The target is bacterial holo-[acyl-carrier-protein] synthase.

Target sequence: MIFGIGVDLVEVSRIRESLEKFPERFARKVFTKVEQEYCTRMPEPAMHYAARFAAKESFLKALGTGKARGIAWTEVGVANLDSGQPTLELSGRAAEVMAERGAAVAHVSLSHSKGHALAAVVLEKLGE

Starting minibinder: GEEEIKEVIEKEKKELNKVSSVDDKMKVIGEMLKGFLEYDENDEDDETVKLVEEVLIEFIILKQ

Here is the predicted structure of the unmutated complex.
């Protein structure tokens, strides 16, 4: 059973400008260490960061609360399986709010181009 | 052009009908995201999000 869905499109230039204006503070505030390590290894990090930002926004839309209840950006992180498949790693208040609202499993897909990043999140209900 | 985009979308929708789990559907949807971004570089942001939402509704929500 599906709890919710969320989709988000992010302009890469918006993310690039924030990374340039606040070289360390924006990344530390918004992205997990895993995400930062992944993105900075890429030839053009901004588009990969933008995809992760779109994934976080998509998650919040699917959850239906926005950042209410004290959810921090770093509590919703993208990680990749050995296969390359993206997953969402939820922690802290994000994980607690998911459980409180009856959402159990998060799925994510994301992609990017030079100009835009796009993500989709699906949340499944607890099995009842 | 537009015809090529439509063909890619319909091909991926056929692939969505071949899988049943949400996990497998999200993998196919990931390929669709690449296609939308590669073929729609005209900055039609609202249409792209709507297309993805419609795919999620049709193939994940309504199929459950």
């Amino acid at each position: 059973m599906i709890f919710g869905i969320g989709v988000d499109l992010v302009e890469v230039s918006r993310i690039r400008e924030s990374l340039e204006k606040f070289p360390e503070r924006f990344a530390r505030k918004v992205f997990t260490k895993v995400e930062q390590e992944y993105c900075t290894r890429m030839p053009e990090p901004a588009m990969h960061y933008a995809a992760r930002f779109a994934a976080k926004e998509s998650f919040l839309k699917a959850l239906g609360t926005g950042k209410a209840r004290g959810i921090a950006w770093t509590e919703v992180g993208v990680a990749n399986l050995d296969s390359g498949q993206p997953t969402l790693e939820l922690s802290g208040r994000a994980a607690e709010v998911m459980a409180e609202r009856g959402a159990a499993v998060a799925h994510v897909s994301l992609s990017h181009s030079k100009g835009h990043a796009l993500a989709a999140v699906v949340l499944e209900k607890l099995g009842e | 052009g537009e015809e090529e985009i439509k063909e890619v979308i319909e091909k991926e929708k056929k692939e969505l009908n071949k899988v049943s789990s949400v996990d497998d559907k999200m993998k196919v949807i990931g390929e669709m995201l690449k296609g939308f971004l590669e073929y729609d570089e005209n900055d039609e942001d609202d249409e792209t999000v709507k297309l993805v939402e419609e795919v999620l509704i049709e193939f994940i929500i309504l199929k459950q």

Every structure here is computed, and every verdict on binding is a prediction from the modelled interface rather than a measurement.

The first step is D40V, at a binder loop position where the aspartate has no lasting contact with the target. In this binder, the edit has essentially no effect on predicted binding. V40 settles against target H116, while binder T48 and V52 lose contact with target L118, so gains and losses may cancel. The starting design remains the parent sequence, the best so far and the base for the next edit.

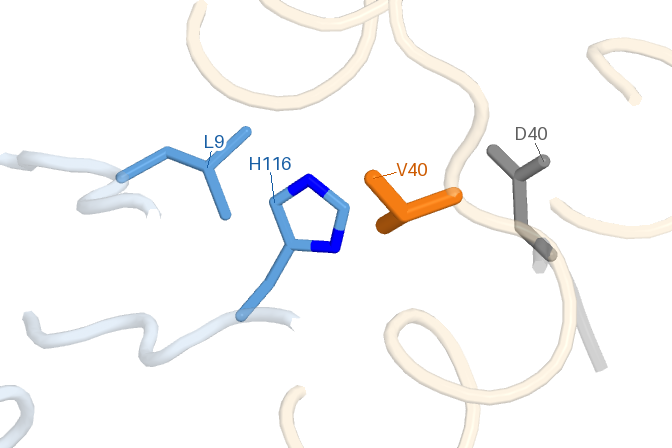
D40V near target L9 and H116, with the old side chain gray, the new one orange and target residues blue. Throughout, dashed lines are the polar contacts of just the one model drawn; the text counts only contacts that most of the models share.

Next is I60W in the binder's helix 3, where the isoleucine rests against target I2 and V122. I60W is a large loss for predicted binding. Tryptophan reaches the same partners, but binder V22 loses target E124 and binder M26 loses target A120. The bulky double ring may disturb how helix 2 sits. The edit is dropped.

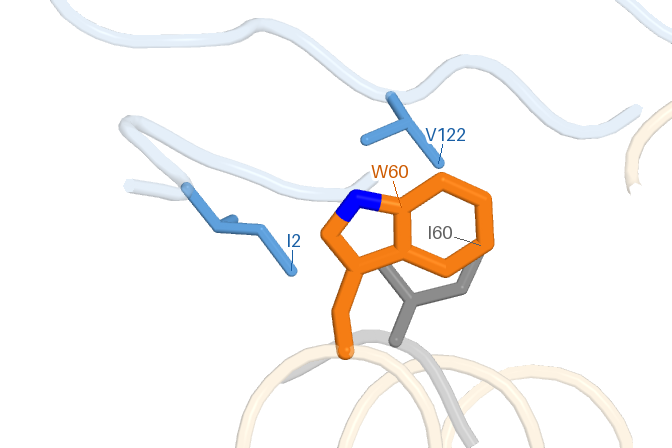
I60W beside target I2 and V122.

Consider I61K, one position along, where the isoleucine covers target I2 and I5. Relative to the parent sequence, predicted affinity is sharply lowered. K61 finds no stable partner, probably because a charged, flexible side chain is a poor match for this greasy patch. I61 stays.

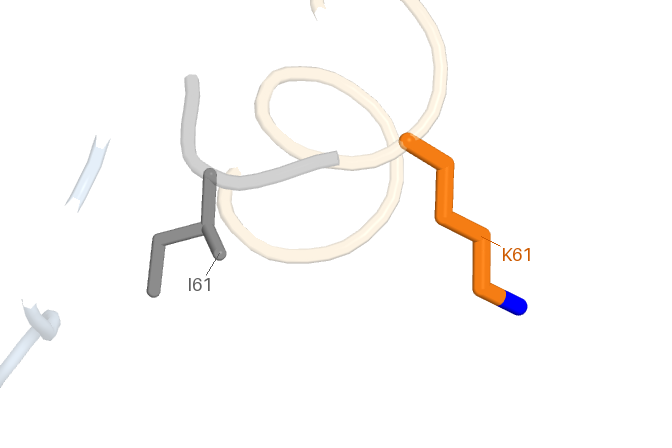
I61K, with the old binder laid onto the new pose and no target residue close enough to draw.

I60F again replaces the isoleucine facing target I2 and V122. It yields a binder expected to grip the target more firmly than the parent sequence. F60 keeps those partners, binder T48 gains target L9, and binder D23 moves its hydrogen bond from target Q85 to H107. Given the tryptophan result, the likely explanation is fit: a single ring fills the space better than isoleucine, while a double ring is too much. I60F is carried forward.

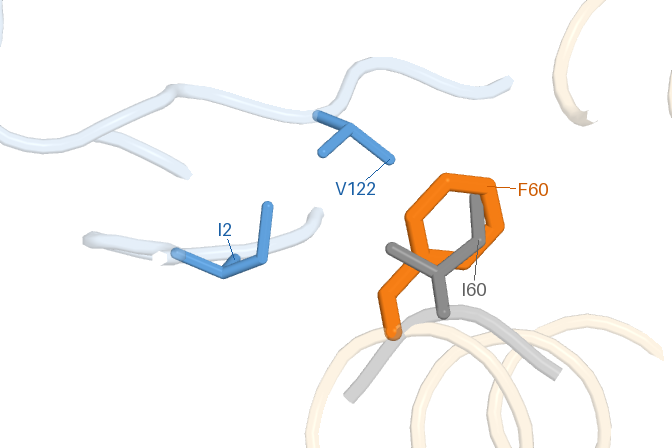
I60F beside target I2 and V122.

The next step pairs K27E in helix 2 with E53R in helix 3. K27 only grazes target Q85 and S109, while E53 lies against target V7. Together, the edits severely impair predicted binding. The variant cannot be placed reliably on the target, so there are no new contacts to interpret. An arginine near target K61 could be repelled, but neither charge reversal is tested alone. Both are discarded.

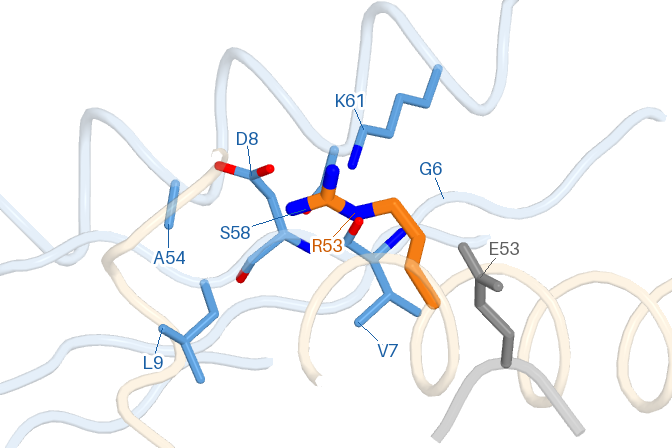
E53R, laid onto the earlier design's pose, with target residues including V7, D8, L9 and K61.

K34E reverses a helix 2 charge that just brushes target S111. The edit is predicted to be roughly binding-neutral. E34 is equally peripheral, which suggests that charge matters little here. The parent sequence keeps K34.

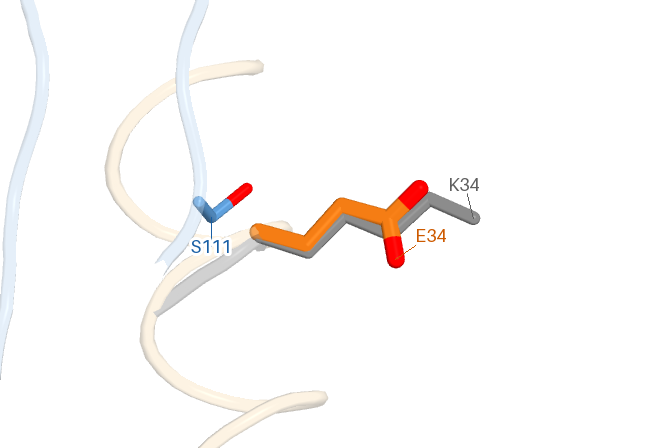
K34E near target S111.

Take V22I in helix 2, where the valine touches target H107 and E124. Modelled affinity is neither appreciably raised nor lowered. Isoleucine meets the same residues, and its extra carbon apparently finds nothing useful to bury. V22 is retained.

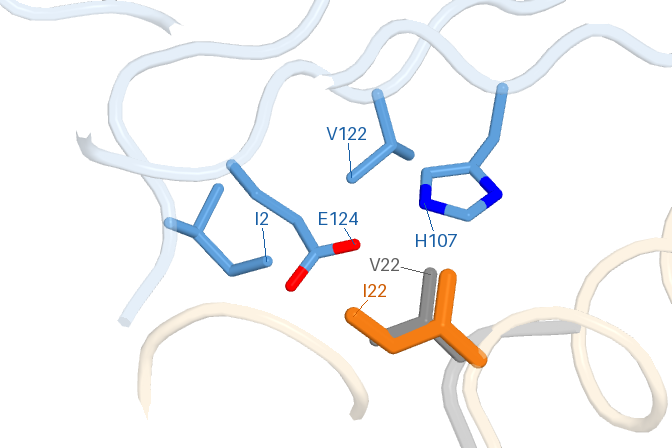
V22I among target I2, H107, V122 and E124.

D23E and F36V come together in helix 2, where D23 hydrogen-bonds to target H107 and F36 skims target L118. The pair yields a binder predicted to hold the target more firmly. E23 and V36 touch those respective partners only lightly, but binder loop residue N42 gains a hydrogen bond to target H116. A smaller residue at 36 might let the loop settle, though the local contacts do not explain the gain and neither edit can be credited alone. Both enter the parent sequence.

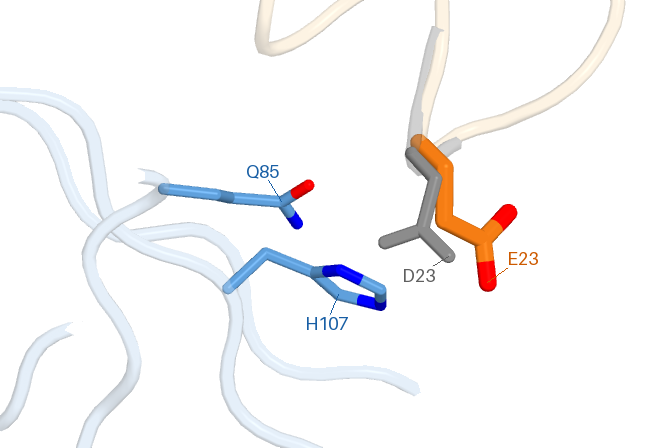
D23E near target Q85 and H107.

Then come I29K and Q64V. In helix 2, I29 has glancing contact with target S109 and A120, while the terminal Q64 leans on target M1 and I2 and hydrogen-bonds to the I2 backbone. Introduced into this binder, the edits greatly weaken predicted binding. No dependable bound arrangement emerges. Burying a lysine or losing the terminal hydrogen bond could each be responsible, and neither edit is kept.

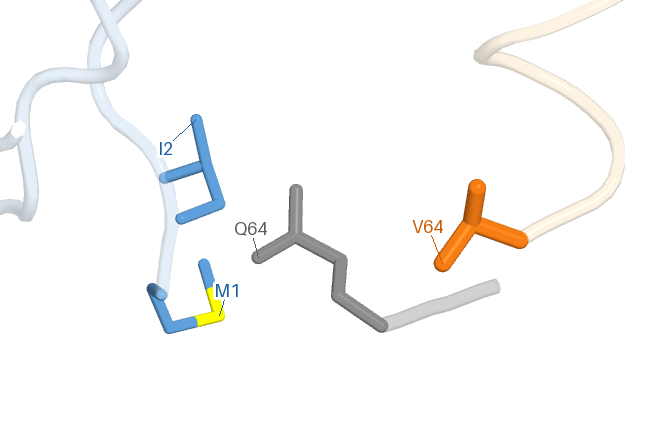
Q64V, laid onto the earlier design's pose, beside target M1 and I2.

V52Y and E53I change neighboring helix 3 residues that both sit against target V7. The combination is a heavy loss for computed binding. I53 still touches V7, but Y52 has no persistent contact, the bond from binder N42 to target H116 disappears, and binder D45 leaves target L9. Tyrosine may be too large for the valine's space, although E53I could contribute. The parent sequence is unchanged.

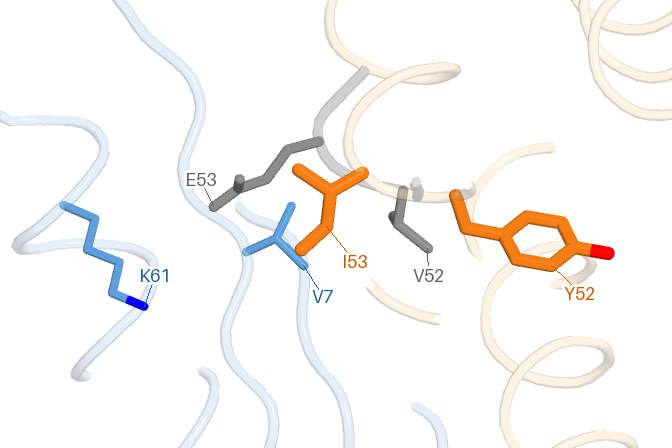
V52Y and E53I with target V7 and K61.

Now consider D40V on the current parent sequence, where D40 is marginally in touch with target L9 and H116. Predicted affinity stays about level. V40 again meets H116 and binder V36 gains target L118, but binder D45 loses its hydrogen bond to target H116. This looks like another even trade, and the edit is not adopted.

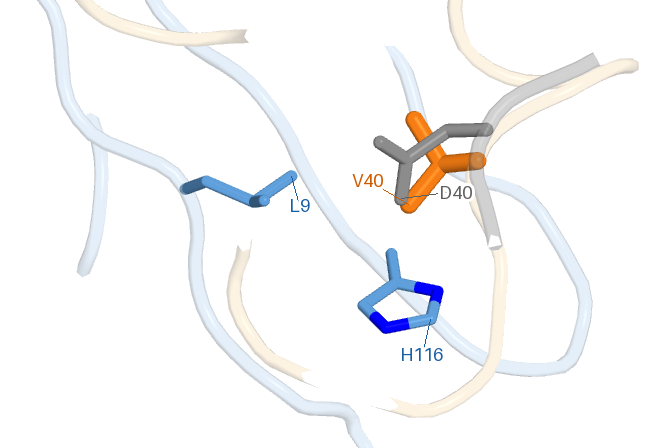
D40V near target L9 and H116.

L56F alters a helix 3 leucine lying across target I5 and V7. It yields a binder expected to grip far less firmly. The ring keeps those partners and also reaches target A120 and V122, while binder I57 loses target I5. Touching more residues need not mean fitting better: the ring plausibly wedges the helix away from the sheet. L56 stays.

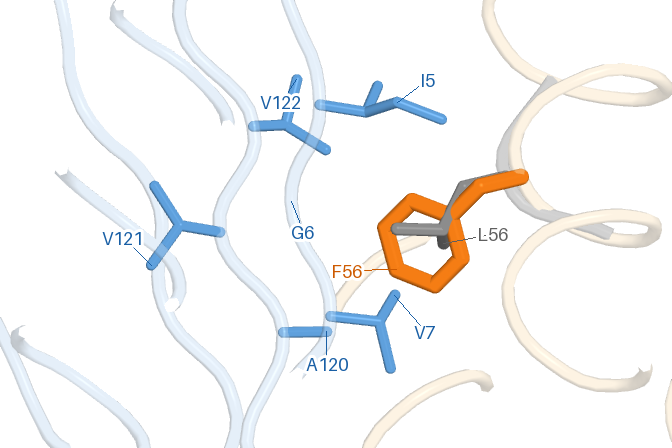
L56F among target I5, G6, V7, A120, V121 and V122.

The following step combines D40V with D45I. D40 grazes target L9 and H116, while D45 in helix 3 touches target L9, hydrogen-bonds to H116 and sits near the like charge of E11. In this binder, the pair improves predicted binding. I45 lies against target L9 and E11, V40 meets target H116, and binder N42 gains contact with target E11. Since D40V alone is neutral on the same parent sequence, D45I appears to be the deciding change, perhaps with help from V40. Relief of charge repulsion is a likely reason. Both edits are carried forward.

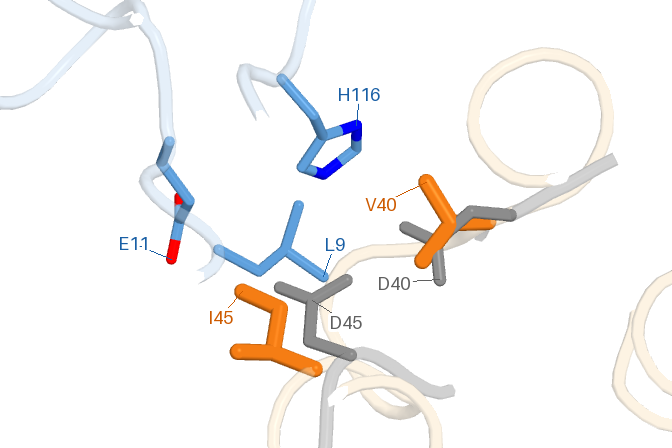
D45I and D40V with target L9, E11 and H116.

V49S replaces a helix 3 valine that spans target V7, D8 and L9. It is a loss for predicted binding. Serine hydrogen-bonds to the backbone of target V7, but the valine's packing is gone, and binder E53 loses target I5. The new bond probably cannot repay the lost nonpolar burial, so V49 remains.

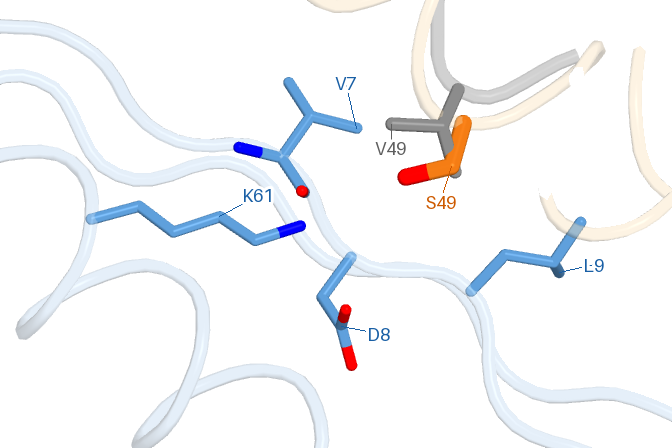
V49S with target V7, D8, L9 and K61.

Consider V22I together with I45K, where V22 touches target H107 and I45 touches target L9 and E11. Relative to the parent sequence, expected affinity is about unchanged. I22 adds target E124, while K45 keeps the isoleucine's partners and forms a salt bridge with E11. Lysine's hydrocarbon stem seems able to stand in for isoleucine, consistent with negative charge being the main problem at 45. Neither edit is taken up.

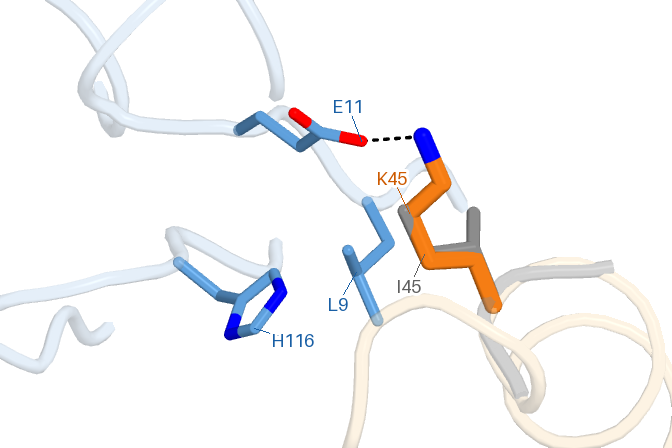
I45K with target L9, E11 and H116.

I29V trims the helix 2 residue that lightly touches target S109 and A120. The resulting binder is predicted to grip about as firmly as the parent sequence. Valine makes the same faint contacts, so the missing carbon probably contributes little. I29 is kept.

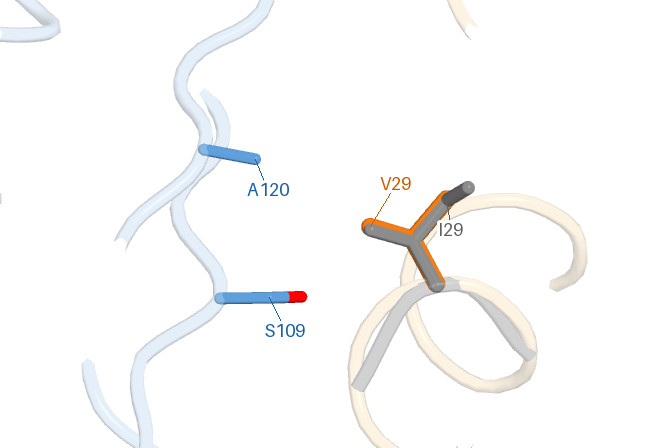
I29V near target S109 and A120.

G30Y and V52E edit both binding helices: G30 sits just within reach of target S109, and V52 rests on target V7. Introduced together, they strongly impair predicted binding. The complex has no trustworthy modelled arrangement. Tyrosine may not fit where glycine does, and glutamate would put a charge against a nonpolar surface, but the effects cannot be separated. Both are dropped.

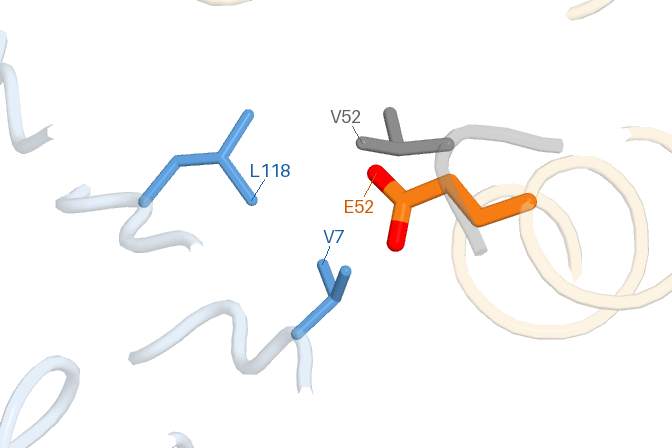
V52E, laid onto the earlier design's pose, with target V7 and L118.

The best design overall carries D23E, F36V, D40V, D45I and I60F. It has a confidently modelled interface and is predicted to bind far better than the start.

Final sequence: GEEEIKEVIEKEKKELNKVSSVEDKMKVIGEMLKGVLEYVENDEIDETVKLVEEVLIEFFILKQ

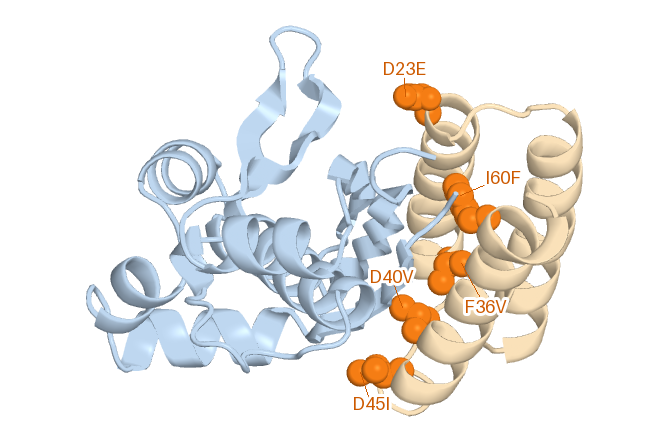
The final complex, with the target pale blue, the binder pale orange and side chains that differ from the start as orange spheres.

For this target, the predictions favor two helices laying closely fitted nonpolar side chains across its strands. Binder M26, L33 and L37 cover the target strands running from H107 to V122, though they are never edited here. Binder V49, V52, L56, F60 and I61 follow target I2, I5, V7 and L9. Among the residues tried, the preferences are valine at 49, leucine at 56, phenylalanine at 60, isoleucine at 61 and, on evidence from paired edits only, valine at 52. Near target E11, binder position 45 does better with isoleucine or lysine than with aspartate.

Conservative swaps at binder positions 22 and 29, or a charge reversal at 34, make little predicted difference. What the predictions disfavor is excess bulk, such as phenylalanine at 56 or tryptophan at 60, and polar or charged replacements at 49 and 61, even when the replacement brings a hydrogen bond.